# Nanobody design against a carrier domain-containing protein

The target is a carrier domain-containing protein, or possibly one domain of it: MAQVTAVEAQQWLVEKIAHRLGVDPGAVSPEQYFDELDLDSTEALILAGEMENWLGFELGTTTLWYHPTIKDLAAHIAEESGQRATA

The starting nanobody, numbered sequentially like the target: QVQLQESGGGLVEAGGSLRLSCLGSGLVSLLNAEGWFRQAPGKEREFVASIDLRTGTTNYADSVKGRFTISRDNAKNTVYLQMSSLKPEDTAVYYCAGVAFFQPTVWGQGTQVTVSS

Here is the predicted structure of the unmutated complex.
């Protein structure tokens, strides 16, 4: 799997979250916390599966304890993707 | 919906041991990780320990490393916090918590741990 940048991950997340919410991507701010997204648990599970299929690996969960924004998760994705690409 | 219920709190002498339990009910398979936090009077809630439910990877706050162990029994949907070498500063309400991608944190109601000198 090619390395994913923070910009690519943020765009992917914004677009997929907007799709799941039925809104334009412009209505989804990277500064939003996941607590604010109004995804039900089924939609969240589907989105998580799509994310990990897109990445090609299981994403670590440590950052979830720190109440992340979309931007924060995108940075975490890029970090893990970079570590795996150099392995 | 996931619900978390703590048990096992109580009064214990310094140097003693105590095991906390966190029973999950409902759609517990939706969680990616579970953990323990604590809050002493007049302080902010602080992280104690976590376990990744897919990999078993654990993390601990520096203040509890070597003294506390988090573990999980998948068959019982229960996460444990084994506390040893307890100190008066470990006195707090201990909360079980669960997280999943794209979801708010799920919190239990808390169980009191009091460590007497």
């Amino acid at each position: 799997m090619a390395q994913v940048t923070a910009v690519e991950a943020q765009q992917w997340l914004v677009e997929k979250i907007a799709h799941r919410l039925g809104v334009d991507p412009g209505a989804v701010s990277p500064e939003q916390y996941f607590d604010e997204l109004d995804l039900d648990s089924t939609e969240a599970l589907i989105l998580a599966g799509e994310m990990e299929n897109w990445l090609g690996f299981e994403l670590g969960t440590t950052t979830l304890w720190y109440h992340p924004t979309i931007k924060d998760l995108a940075a975490h994705i890029a970090e893990e993707s970079g570590q795996r690409a150099t392995a | 919906q996931v619900q978390l219920q703590e048990s096992g709190g109580g009064l214990v002498e310094a140097g003693g041991s105590l095991r906390l339990s966190c029973l999950g009910s409902g759609l517990v398979s939706l969680l990616n990780a579970e953990g323990w936090f604590r809050q002493a009077p007049g302080k902010e809630r602080e992280f104690v320990a976590s376990i990744d439910l897919r990999t078993g990877t654990t993390n601990y706050a520096d203040s509890v490393k070597g003294r506390f162990t988090i573990s999980r029994d998948n068959a019982k949907n229960t996460v444990y916090l084994q506390m040893s070498s307890l100190k008066p500063e470990d006195t707090a309400v201990y909360y079980c918590a669960g997280v999943a991608f794209f979801q708010p944190t799920v919190w239990g109601q808390g169980t009191q741990v009091t460590v007497s000198s």

All structures and outcomes here are computed predictions, not experimental measurements.

## Round 1: R54→P

With R54→P in CDR2, the modelled interface deteriorates. Arginine forms a salt bridge with target E52, rests against E58 and hydrogen-bonds to the L59 backbone. Proline, short and uncharged, keeps no steady contact, which probably explains the loss.

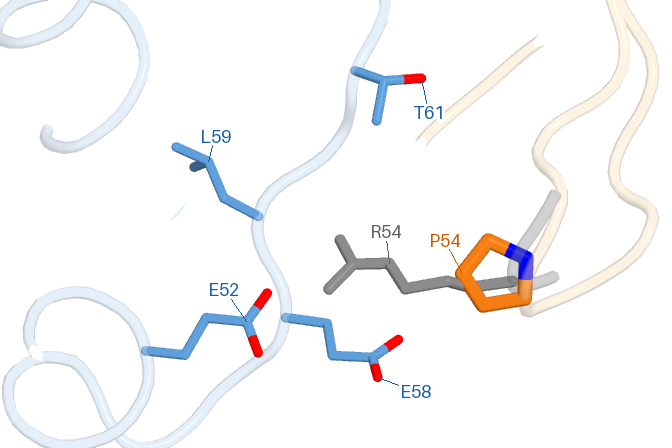
R54→P near target E52, E58 and L59, with the old side chain gray, the new one orange and target residues blue. Throughout, dashed lines are the polar contacts of just the one model drawn; the discussion ignores those that don't recur across predictions.

## Round 2: D52→S and V99→R

This pair scores far below the starting design. In CDR2, serine loses aspartate's hydrogen bond to target T61. In CDR3, arginine keeps valine's contacts with target L64 and W65 and bonds to the L64 backbone, but brings charge to a greasy patch. Neighbouring contacts shift too, and either change could be responsible.

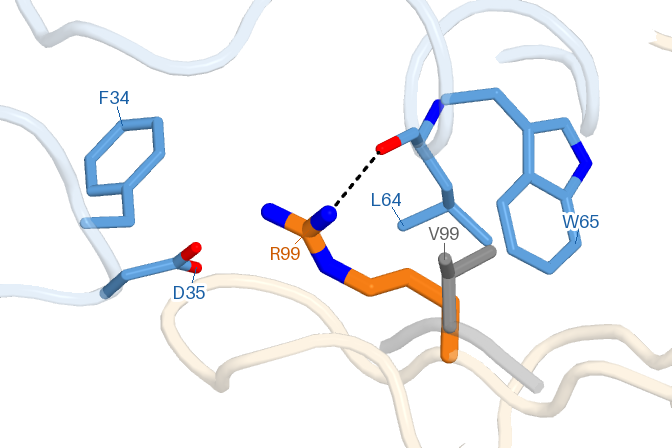
V99→R beside target L64 and W65.

## Round 3: F101→V and F102→W

Changing both CDR3 phenylalanines scores far below the start. Originally they lie against a hydrophobic surface, mostly helical, that includes target F34, A48, M51, L64 and L73. With one shrunk and the other enlarged, the binder cannot be placed reliably.

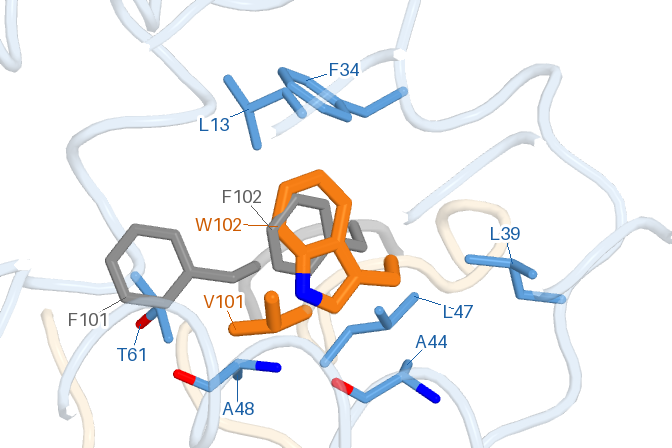
F101→V and F102→W near target F34, L47 and A48.

## Round 4: N32→Y and S50→T

The modelled interface improves, and both changes are carried forward. In CDR1, tyrosine keeps asparagine's contact with target T61 and also reaches A48. In CDR2, threonine sits against target W65, as serine does. The larger side chains may fill the space better, though their contributions cannot be separated.

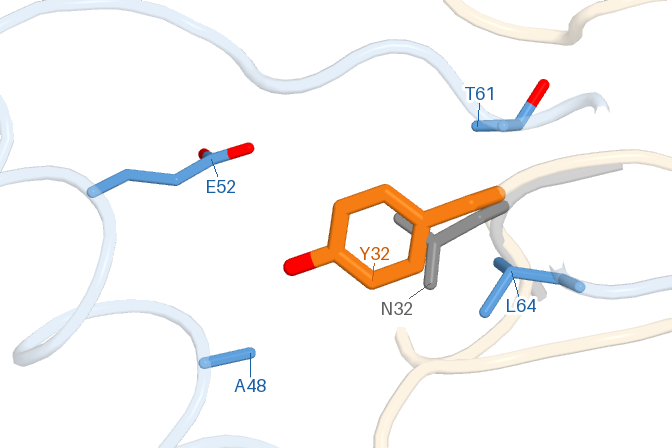
N32→Y near target A48 and T61.

## Round 5: L27→F and A33→D

These CDR1 changes score above the best design so far, and both are kept. Phenylalanine covers target S41 and L45, like leucine. Aspartate retains alanine's contact with target W65 and adds hydrogen bonds to T61 and W65. Those bonds are a plausible source of the gain, but the ring may help too.

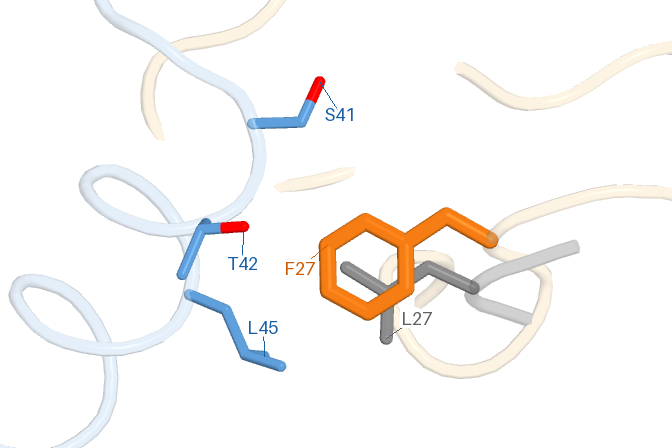
L27→F beside target S41, T42 and L45.

## Round 6: D33→N and D52→L

Here the modelled interface deteriorates sharply. N33 bonds to the backbone of target T61 but loses aspartate's hydrogen bond to W65. Leucine at binder position 52 gives up a bond to T61 and only grazes the target. Binder R54 also releases the target's L59 backbone, suggesting a wider disturbance.

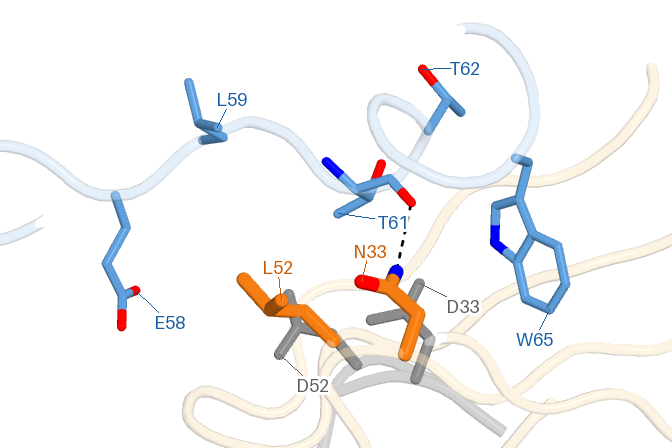
D33→N and D52→L near target L59, T61 and W65.

## Round 7: S29→P and R54→H

The variant scores far below the best design so far. CDR1 position 29 only brushes target L45, before and after. R54, which by now pairs with both target E52 and E58, becomes a shorter, mostly neutral histidine with no lasting contact. That is the likelier cause, although proline could also strain CDR1.

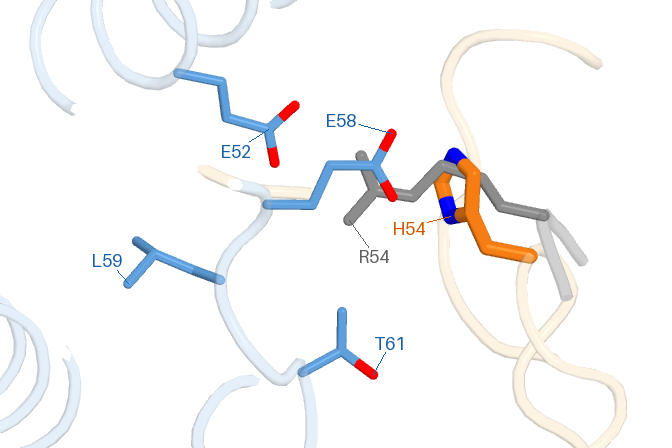
R54→H near target E52, E58 and L59.

## Round 8: D33→V

D33→V alone brings a steep deterioration, leaving no dependable model of the complex. Valine's side chain cannot make aspartate's hydrogen bonds to target T61 and W65, which suggests that they help anchor CDR1.

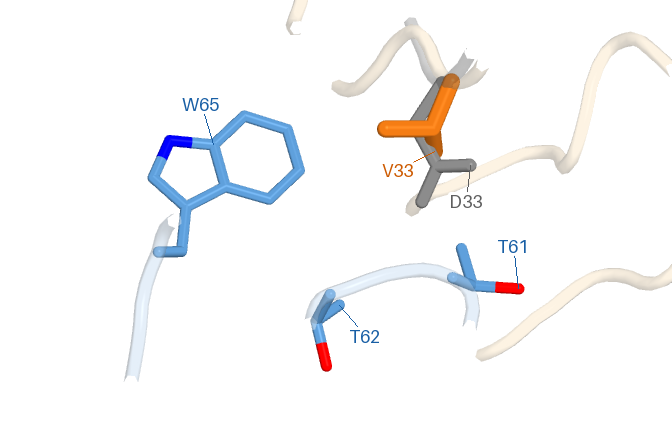
D33→V near target T61, T62 and W65.

## Round 9: D52→E

Lengthening this CDR2 acid improves the modelled interface, and the change is carried forward. Glutamate loses aspartate's hydrogen bond to target T61 and only skims T61 and T62. The contacts do not explain the gain, but that bond appears dispensable.

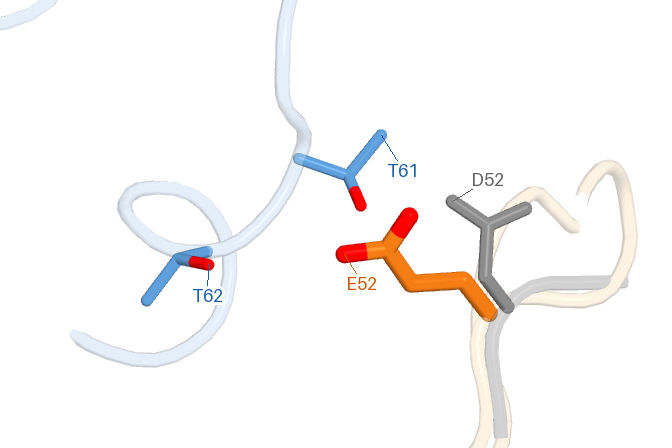
D52→E beside target T61 and T62.

## Round 10: F101→L

Leucine scores far below phenylalanine here. The ring spans target A48, M51, L59, T61, L64 and L73, whereas leucine reaches only A48 and L64. Neighbouring binder F102 also loses target L39 and M51, and new contacts elsewhere do not compensate. Being hydrophobic seems insufficient without the ring's breadth.

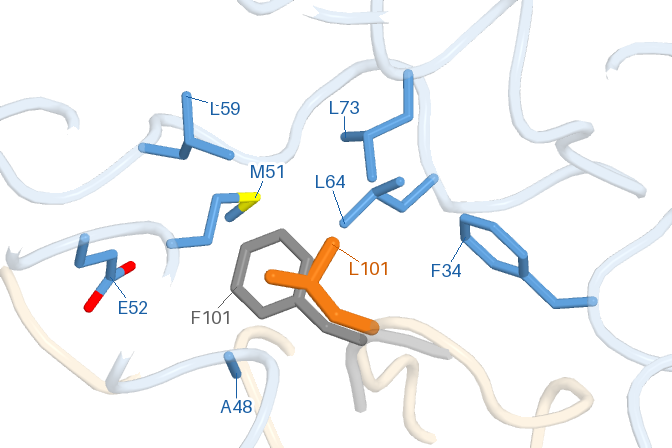
F101→L among target A48, M51, L59, L64 and L73.

## Round 11: F102→W

With F102→W alone, the modelled interface deteriorates greatly. Phenylalanine nestles among target L13, F34, L39, A44, L47, A48, M51 and L73, while the tryptophan variant finds no convincing placement. The pocket is probably too snug for the larger ring system.

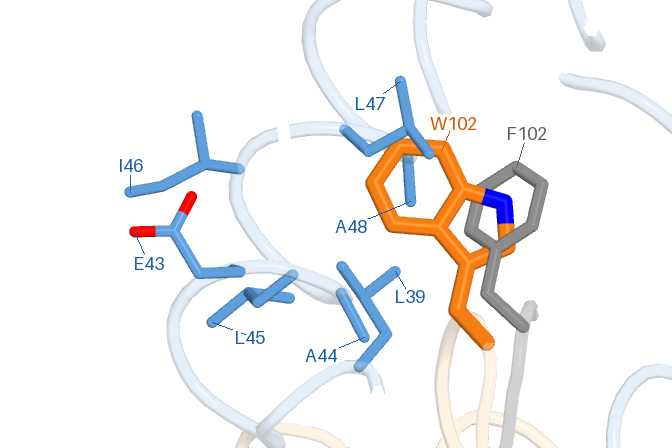
F102→W, laid onto the earlier design's pose, near target L39, A44, L47 and A48.

## Round 12: F101→L and F102→H

Together these score far below the best design so far, and the binder's position becomes uncertain. F101→L is already costly alone. Histidine would also put a smaller, polar ring into the target's oily pocket around F34 and L47, but its own effect is unknown.

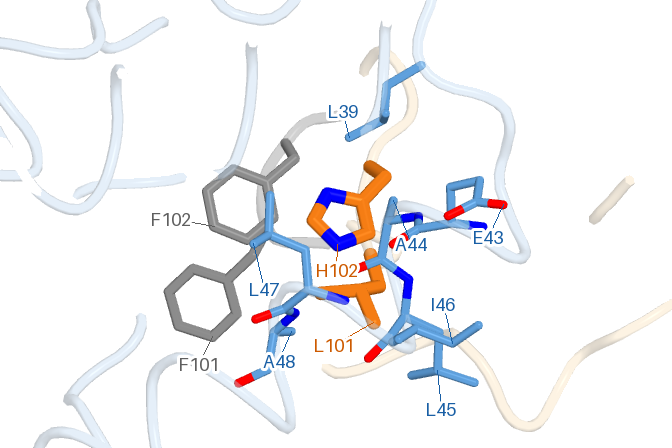
F101→L and F102→H, laid onto the earlier design's pose, near target L39, L47 and A48.

## Round 13: D33→F and G98→W

A large deterioration follows, with no trustworthy arrangement of the two proteins. Phenylalanine removes D33's hydrogen bonds to target T61 and W65. Tryptophan replaces a CDR3 glycine that only grazes W65. Lost bonds, crowding or both could be to blame.

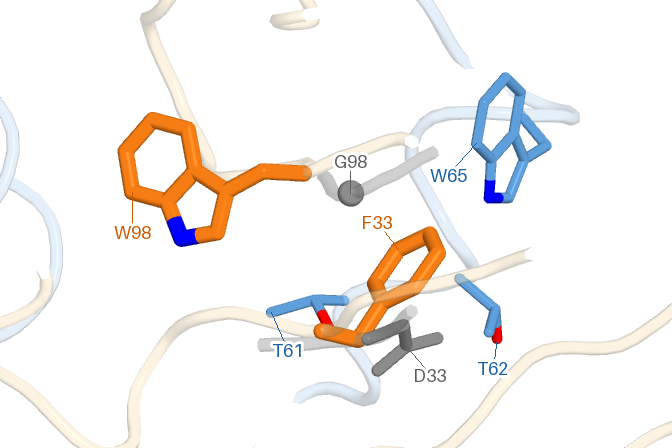
D33→F and G98→W near target T61, T62 and W65.

## Round 14: R54→K and A100→P

This combination scores far below the best design so far and yields no reliable complex. Lysine keeps the charge facing target E52 and E58 but lacks arginine's broad hydrogen-bonding head. A100 hardly meets target L64, yet proline there could distort CDR3 just before its phenylalanines.

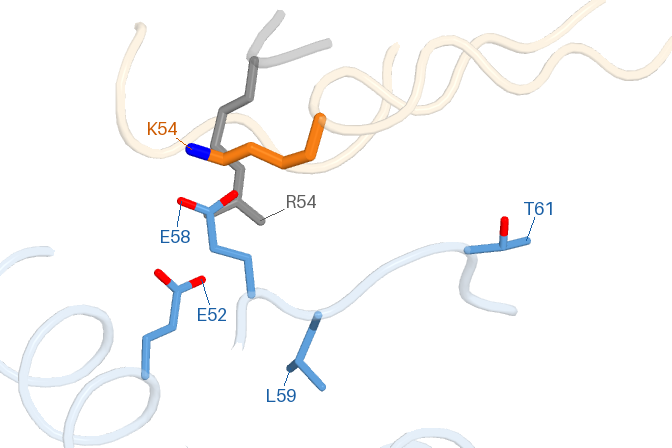
R54→K near target E52, E58 and L59.

## Round 15: Q103→E

Swapping this CDR3 amide for an acid makes the modelled interface deteriorate. Glutamine hydrogen-bonds to the backbone of target loop residue L39 and touches S41 and A44, while glutamate keeps only A44. It probably suffers because it cannot donate a hydrogen bond, and nearby target D40 may repel it.

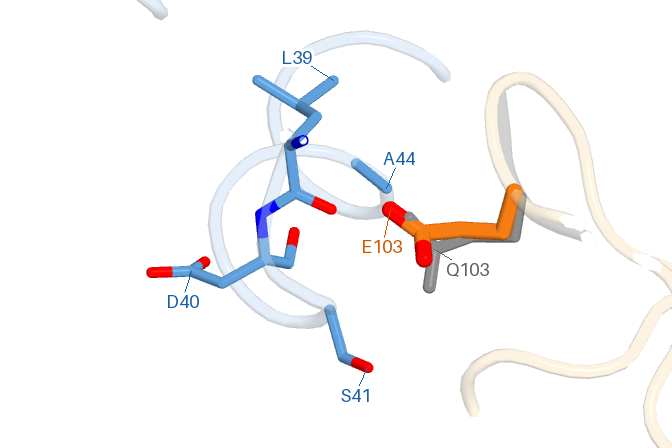
Q103→E beside target L39, D40, S41 and A44.

## Round 16: Y32→F and F102→I

The pair falls far below the best design so far, with the binding geometry unresolved. Y32, which lies against target A48 and T61, loses only its hydroxyl. F102 trades its pocket-filling ring for a smaller, branched chain. That looks more disruptive, but neither change is tested alone.

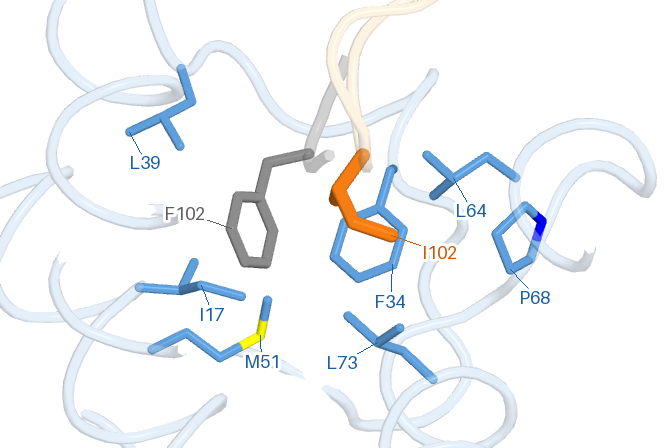
F102→I, laid onto the earlier design's pose, near target F34, L39, M51 and L73.

## Round 17: D33→A and F101→L

The modelled interface deteriorates severely, and no credible placement emerges. Alanine cannot supply D33's bonds to target T61 and W65, and leucine covers less of the target than F101 in round 10. Earlier designs dock with A33, so alanine alone is unlikely to explain everything.

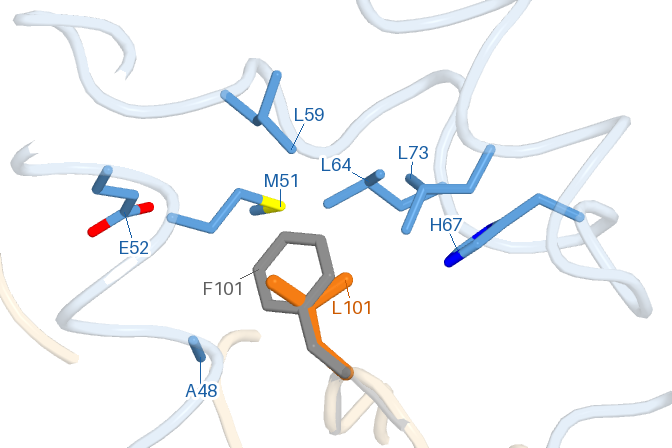
F101→L near target A48, M51, L59 and L64.

## Round 18: R54→K and Q103→M

These changes score far below the best design so far. Lysine preserves the salt bridges to target E52 and E58 but drops the hydrogen bond to the L59 backbone. Methionine touches target D40, S41 and A44 but loses glutamine's bond to the L39 backbone. Charge pairing and packing apparently cannot replace these bonds, though the share of each change is unclear.

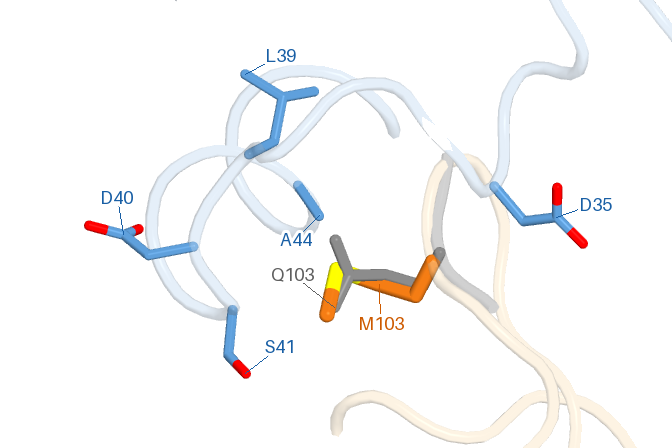
Q103→M beside target L39, D40, S41 and A44.

## Round 19: R54→E and Q103→L

The result is a large deterioration of the modelled interface. Glutamate replaces R54's salt bridges and backbone bond with a negative charge close to target E58, a likely repulsion. Leucine keeps Q103's contacts with target S41 and A44, but not its bond to L39. Binder F27 and F101 also lose target T42 and A48, respectively.

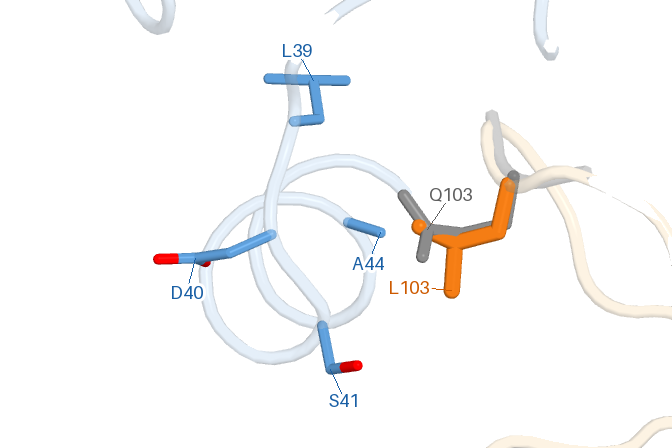
Q103→L beside target L39, S41 and A44.

## The final design

The best design overall comes from round 9 and carries L27→F, N32→Y, A33→D, S50→T and D52→E. It scores far above the start, and its interface is predicted with confidence.

Its sequence: QVQLQESGGGLVEAGGSLRLSCLGSGFVSLLYDEGWFRQAPGKEREFVATIELRTGTTNYADSVKGRFTISRDNAKNTVYLQMSSLKPEDTAVYYCAGVAFFQPTVWGQGTQVTVSS

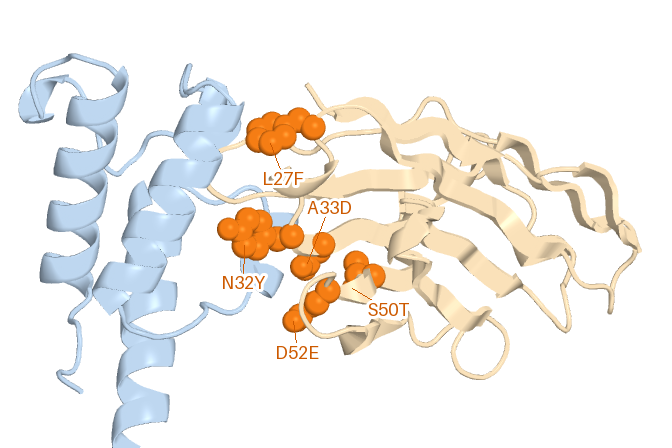
The final complex, with the target pale blue, the binder pale orange and side chains that differ from the start as orange spheres.

## What this target wants from a binder

The predictions favor phenylalanine at binder positions 101 and 102, filling the hydrophobic surface around target F34, A48, M51, L64 and L73. Size seems critical, since leucine at 101 and tryptophan at 102 are each very costly.

Around this core, they favor specific polar partners: binder D33 for target T61 and W65, R54 for the acidic E52 and E58 and the L59 backbone, and Q103 for the L39 backbone. Binder F37, T50, A97 and V99 gather around target W65. F27 and Y32 cover the helix carrying target L45 and A48, though each arrives with a second change. Glutamate is preferred to aspartate at binder position 52, for reasons the contacts leave open.

The predictions argue against resizing either CDR3 phenylalanine, making position 33 hydrophobic, putting an acid at 54 or 103, or giving up the hydrogen bonds to the target's backbone.